# Tuning a minibinder against Expansin-A12

The target is the expansin-like EG45 domain of Expansin-A12 from Arabidopsis thaliana: GGACGYDNPYHAGFGAHTAALSGELFRSGESCGGCYQVRCDFPADPKWCLRGAAVTVTATNFCPTNNNNGWCNLPRHHFDMSSPAFFRIARRGNEGIVPVFYRRVGCKRRGG

The starting design is an 84-residue minibinder: MKEYLEFLKFVKENYNRFSFEEVEEAFEELRRFFRKLKAEGEAAINEMYRHLQELVASMKGYAKDAAGRALYELLMGLVMVKVE

Co-folded model of the target and the binder:
Amino acid sequence: GGACGYDNPYHAGFGAHTAALSGELFRSGESCGGCYQVRCDFPADPKWCLRGAAVTVTATNFCPTNNNNGWCNLPRHHFDMSSPAFFRIARRGNEGIVPVFYRRVGCKRRGG
Amino acid sequence: MKEYLEFLKFVKENYNRFSFEEVEEAFEELRRFFRKLKAEGEAAINEMYRHLQELVASMKGYAKDAAGRALYELLMGLVMVKVE
């Protein structure tokens, strides 16, 4: 399940590396099922970024706004990343937030 | 935060006159602010990121040369991510 209408998040092709996207990125579901390469910007956050690390995530959910200046409120482009994906690019820490570069990429085919 | 907002105003007013070297310098200065404000805590970095995204929105469709477009593309590709 989720805002993208997927009934089972472990459906083939998604795996454990998923993200919920803020409204600026989600664009009424246009991003659903899309894959994004995410790389931590080590120079901007050397304490928490893993140097040279990248992960590819699948966009499976919407990250809603709130009334408390949340990370998904406009005008932010934001990813809430699954824990397995996040810790492929960042060290564990109390804040759990890092600056990254992202780009849309082709999704990796399974079995092929 | 006041110094950061002054920096963003400077970028907004001048990016269409930057050389590529000035684009690199501006991006490195942004990274210095990220490090400083990240150390102040989540609320500070959240506010810093909101202001950055407002700047980026103001640049959409207004970059006039290759260097200005390069800065815009760098900033568009830079986001904050959070663990669920």

The binder's only strand, at its C-terminus, forms backbone hydrogen bonds with two stretches of the target, Gly96 to Tyr102 and His78 to Met81. Binder helix 2 lies against the target segment from Asp41 to Pro46, while helix 3 covers a target loop carrying Trp71, Arg76 and His77.

All structures and binding outcomes here come from computational prediction rather than measurement. Each variant is made from the best design so far and compared with it.

## 1. R50Q

Binder Arg50, in helix 3, rests against target Arg76, bringing two positive charges together. With glutamine here, predicted binding is essentially unchanged. Gln50 replaces the repulsion with a hydrogen bond to the same arginine, which suggests the charge conflict costs little. The starting design stays.

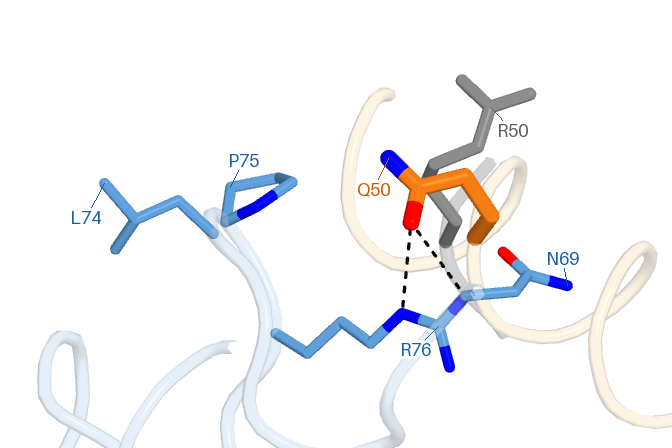
R50Q is shown with the old side chain in gray, the new one in orange, and target residues, including Pro75 and Arg76, in blue. These views use one predicted model apiece and draw its polar contacts as dashes; the text counts only contacts that most of the models share.

## 2. N46L

In helix 3, binder Asn46 touches target Trp71 and hydrogen-bonds to target Arg76 and the Asn69 backbone. Leucine is predicted to be tolerated, without gain, and is not kept. It lies against Trp71 and Arg76, with a backbone hydrogen bond to the latter, so packing may compensate for the lost bond to Asn69.

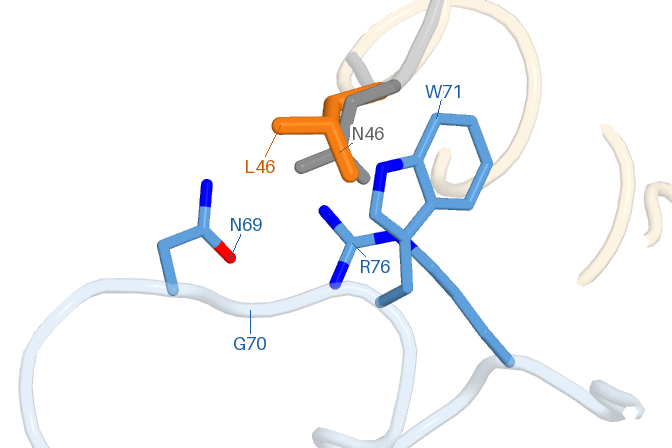
N46L is shown beside target Asn69, Trp71 and Arg76.

## 3. K82I

Binder Lys82, in the strand, lies against target Trp71 and Ile97 and pairs its backbone with target Phe79 and Met81. Isoleucine is expected to reduce affinity sharply and is rejected. The variant cannot be placed reliably on the target, so its contacts are unknown. Perhaps a shorter, branched side chain cannot fit where the flexible lysine does.

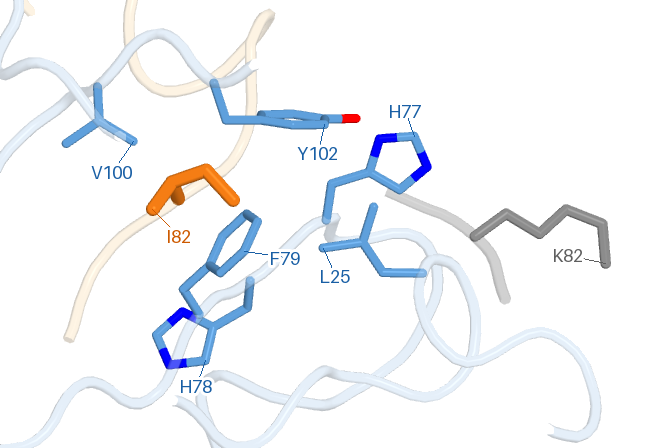
K82I is shown with the old binder overlaid on the new pose, near target His77, His78 and Phe79.

## 4. E42Y and V83D

Binder Glu42, in helix 3, touches and hydrogen-bonds to target Trp71. Binder Val83, in the strand, sits among target Ser83, Phe86, Phe87 and Gly96. With tyrosine and aspartate in their respective places, computed binding goes down steeply, and neither is kept. No trustworthy bound arrangement emerges. A charge beside two phenylalanines is a plausible cause, but the mutations are not tested separately.

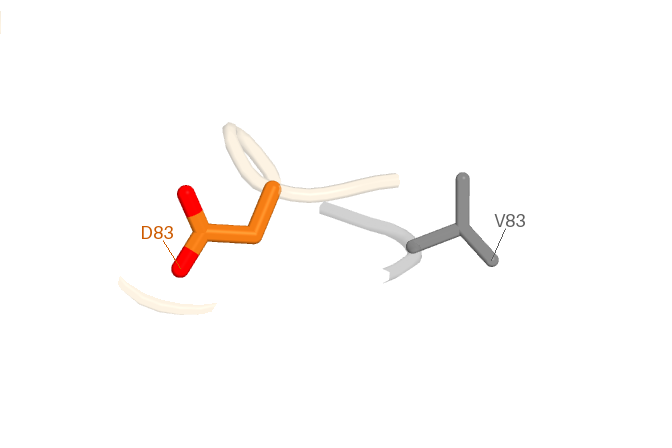
V83D is shown with the old binder overlaid on the new pose and no target residue near enough to draw.

## 5. F27M and G77T

Binder Phe27, in helix 2, leans on target Phe101, and binder Gly77, in helix 4, shares a backbone hydrogen bond with target Tyr102. The variant with methionine and threonine is predicted to bind slightly more tightly and becomes the best design so far. Met27 only grazes Phe101, Thr77 keeps the backbone bond, and binder Met76 now meets target His77. Neither mutation can be credited alone.

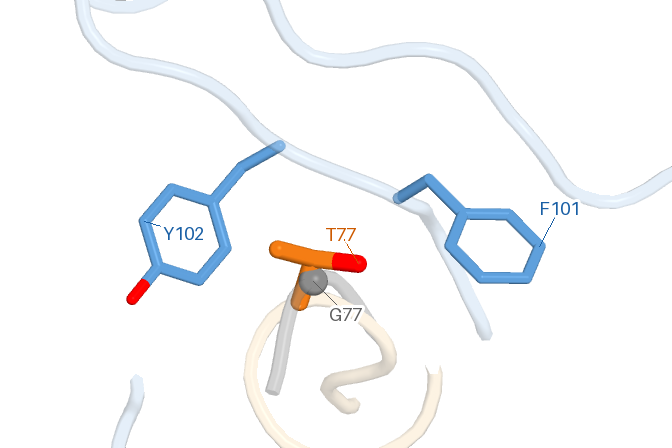
G77T is shown next to target Phe101 and Tyr102.

## 6. M80V

From the strand, binder Met80 reaches target Trp71, Ile97, Val98 and Pro99. Shortening it to valine leaves predicted binding about the same, so methionine stays. Of those four partners, Val80 retains only Trp71, though its backbone hydrogen bond to target His78 persists. A long side chain seems dispensable here.

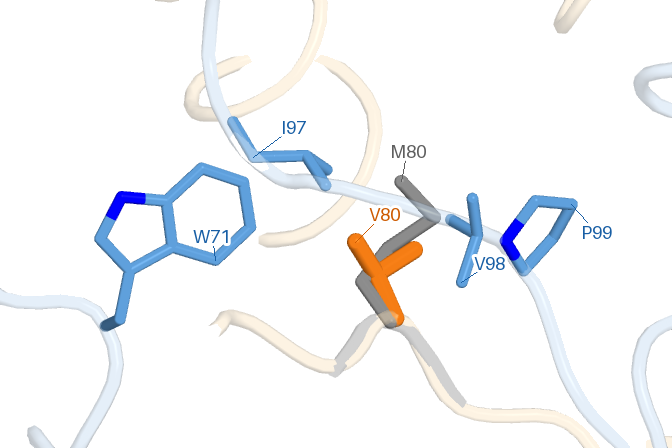
M80V is shown among target Trp71, Ile97, Val98 and Pro99.

## 7. N46V

Binder Asn46, which links target Asn69, Trp71 and Arg76, now becomes valine. The mutation is predicted to be severely damaging and is dropped. Val46 touches target Gly70 and Trp71 but makes neither of the asparagine's hydrogen bonds. Since leucine is tolerated, hydrophobicity alone is an unlikely cause. Valine branches close to the backbone, which may suit the helix poorly, and it also fails to reach Arg76.

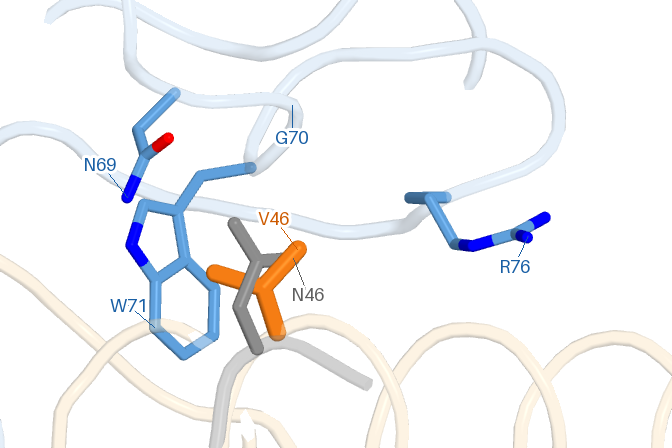
N46V is shown with target Asn69, Gly70, Trp71 and Arg76.

## 8. L78F

Binder Leu78 opens the strand and contacts target Phe101. Phenylalanine here is expected to enhance affinity, and it joins F27M and G77T in the best design so far. The ring keeps the Phe101 contact and also reaches target Asp41, Ala44 and Pro99. It probably fills space that leucine leaves open between these two parts of the target.

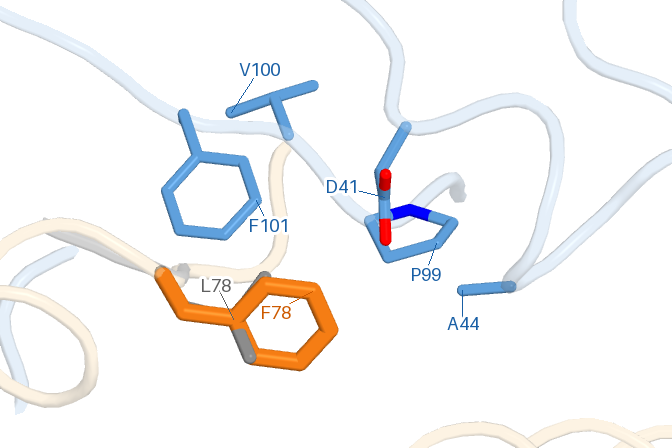
L78F is shown amid target Asp41, Ala44, Pro99 and Phe101.

## 9. F34V and Y49S

Binder Phe34, in helix 2, covers target Ala44, Asp45 and Pro99. Binder Tyr49, in helix 3, touches target Trp71 and Arg76 and hydrogen-bonds to the backbone of target His77. Computed binding hardly moves when they become valine and serine, and the pair is not adopted. Val34 still meets Ala44 and Pro99, while Ser49 retains only Trp71. Neither aromatic ring appears essential.

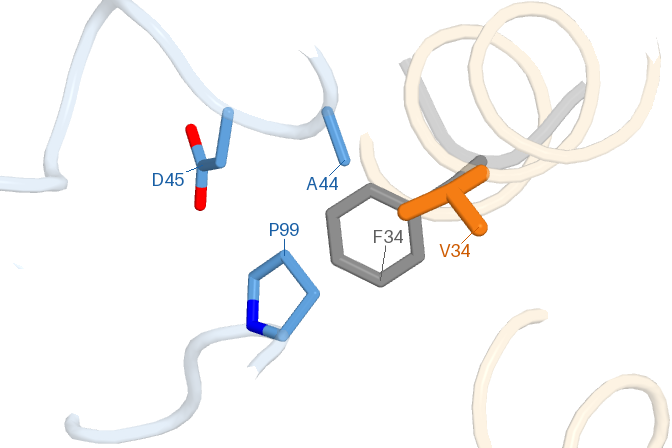
F34V is shown against target Ala44, Asp45 and Pro99.

## 10. Y49D and E84N

Binder Tyr49, beside target Trp71, Arg76 and His77, becomes aspartate. The binder's terminal Glu84, which touches target Met81 and Ser82, becomes asparagine. Together they are predicted to be neutral and are left behind. Asp49 forms a salt bridge with Arg76 but loses the bond to His77. Asn84 keeps a backbone bond to Met81 and adds one to target Asp80, but gives up its packing. These gains and losses may cancel.

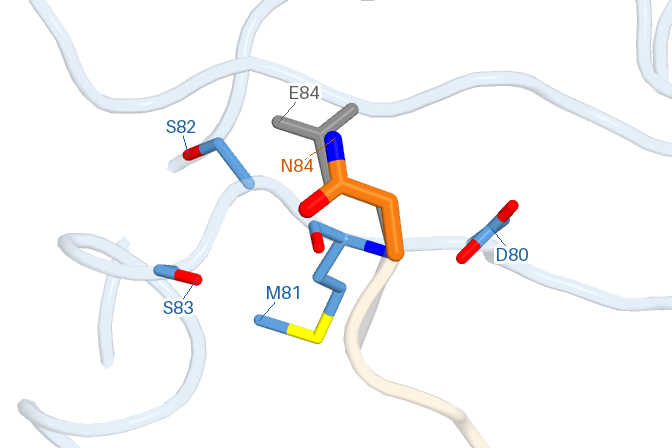
E84N is shown alongside target Asp80, Met81 and Ser82.

## 11. F78V

Valine replaces binder Phe78, which spans target Asp41, Ala44, Pro99 and Phe101. This variant is predicted to bind far more weakly, so phenylalanine remains. Val78 reaches only Phe101, as leucine did. Both smaller residues fare worse than the ring, supporting the idea that this position needs enough bulk to bridge the gap.

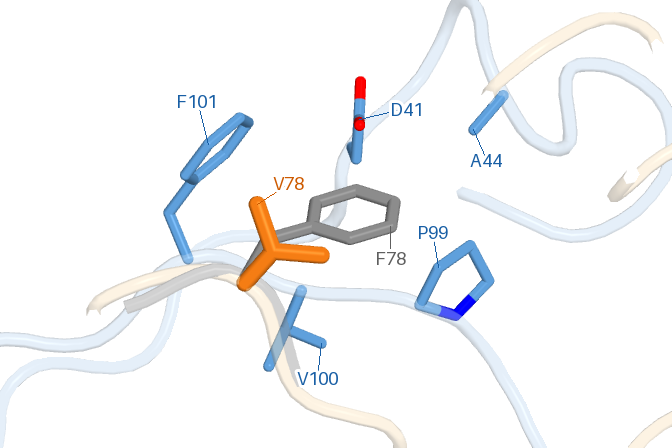
F78V is shown with target Asp41, Ala44, Pro99 and Phe101.

## 12. R50W

Binder Arg50, still against target Arg76, becomes tryptophan. Predicted binding is reduced, and the mutation is discarded. Trp50 contacts Arg76 without charge repulsion, but elsewhere binder Ala57 and Met76 lose touch with target Pro75 and His77. Glutamine also removes the charge and is tolerated, so the likelier problem is a bulky ring shifting the binder against this loop.

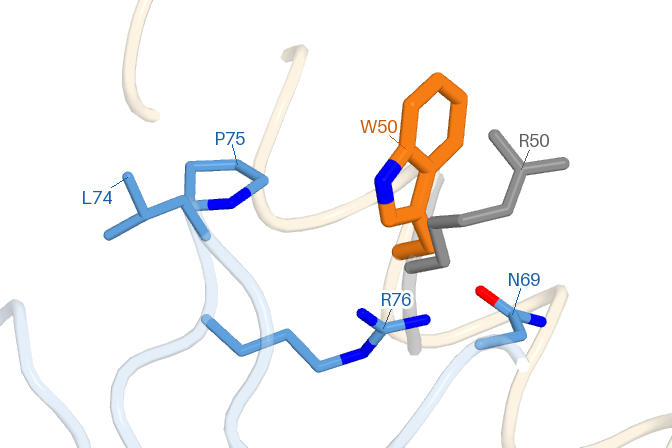
R50W is shown near target Asn69, Pro75 and Arg76.

## 13. V83L

Binder Val83, nestled against target Ser83, Phe86, Phe87 and Gly96, grows to leucine. No real change in affinity is expected, and valine is retained. Leu83 keeps all these neighbors and the backbone hydrogen bond to Gly96. This largely nonpolar patch apparently accepts a slightly larger side chain without rewarding it.

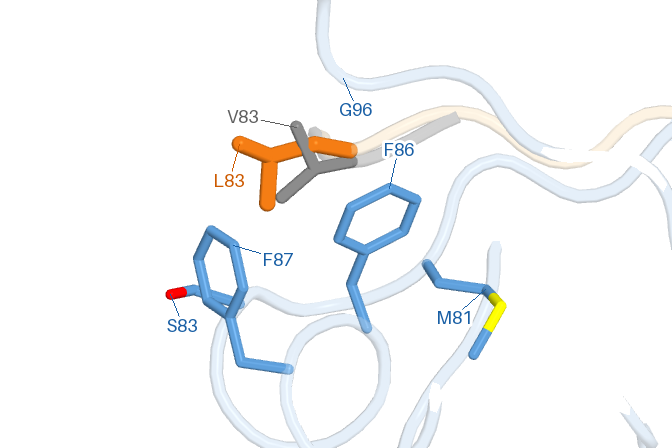
V83L is shown among target Ser83, Phe86, Phe87 and Gly96.

## 14. M80L

Leucine replaces binder Met80, whose side chain lies among target Trp71, Ile97, Val98 and Pro99. Computed binding goes up slightly, making this the best design so far. Leu80 keeps all but Val98, and binder Glu42 and Ile45 now settle against target Ile97. Leucine reaches farther than valine and is less flexible than methionine, which may give a snugger fit.

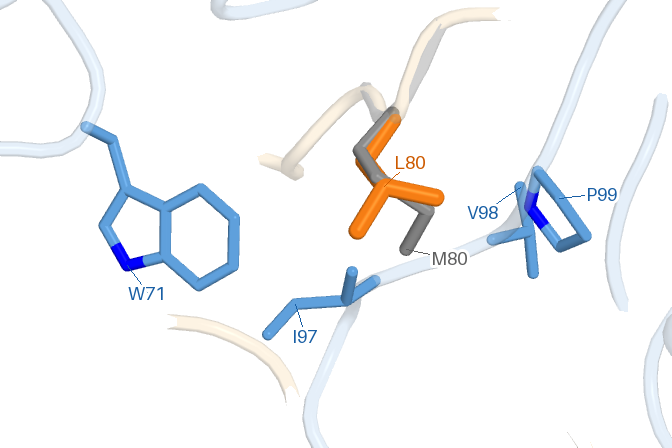
M80L is shown beside target Trp71, Ile97 and Pro99.

## 15. T77S

Binder Thr77 both touches target Tyr102 and hydrogen-bonds to its backbone. Serine is predicted to be tolerated but no better, so threonine stays. Ser77 preserves the backbone bond and loses the packing, suggesting that threonine's methyl group contributes little.

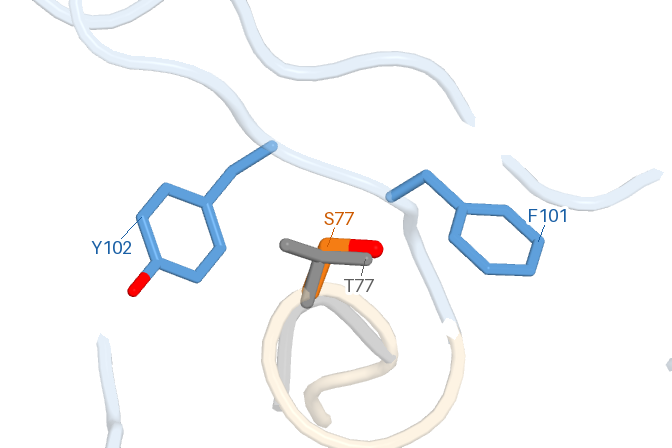
T77S is shown next to target Phe101 and Tyr102.

## 16. V79A

Binder Val79, in the strand, sits against target His77, Phe79 and Tyr102. Trimming it to alanine is expected to reduce affinity, and the mutation is rejected. Ala79 keeps the backbone bond to target Val100 but, of the three rings, touches only Tyr102. Backbone pairing apparently cannot make up for the lost packing.

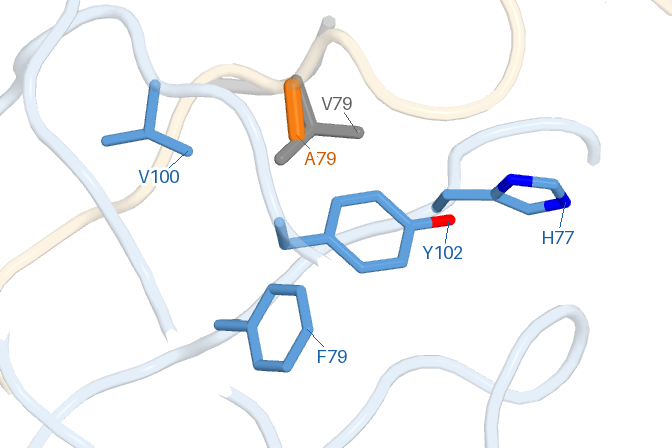
V79A is shown with target His77, Phe79, Val100 and Tyr102.

## The resulting design and what the target favors

The best design overall carries F27M, G77T, L78F and M80L. It is predicted to bind far more tightly than the start, with a confidently modelled interface.

Its sequence is: MKEYLEFLKFVKENYNRFSFEEVEEAMEELRRFFRKLKAEGEAAINEMYRHLQELVASMKGYAKDAAGRALYELLMTFVLVKVE

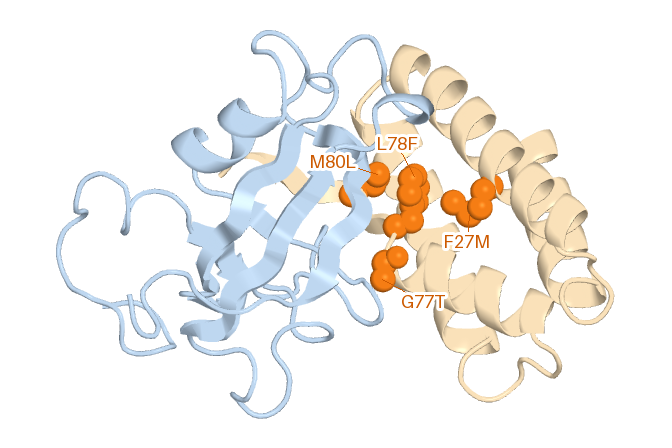
The final complex is shown with the target in pale blue, the binder in pale orange, and side chains that differ from the start as orange spheres.

The predictions favor a binder strand that pairs with the target's backbone while filling the nonpolar spaces alongside it. The clearest preference is phenylalanine at binder position 78, bridging target Ala44, Pro99 and Phe101. Binder position 79 does better with valine than alanine. Position 80 accepts several hydrophobic residues, with a slight edge for leucine, and position 83 takes valine or leucine against target Phe86 and Phe87. At binder position 82, lysine is strongly preferred to isoleucine.

The binder's helices are more forgiving in the predictions. They accept asparagine or leucine at 46, arginine or glutamine at 50, threonine or serine at 77, and smaller residues at 34 and 49. Variants that add a hydrogen bond or salt bridge to target Arg76 show no computed gain.

The predictions argue against shrinking binder residues 78 or 79, placing valine at 46, or placing tryptophan at 50. Aspartate at 83 is also suspect, although it is tested only together with tyrosine at 42.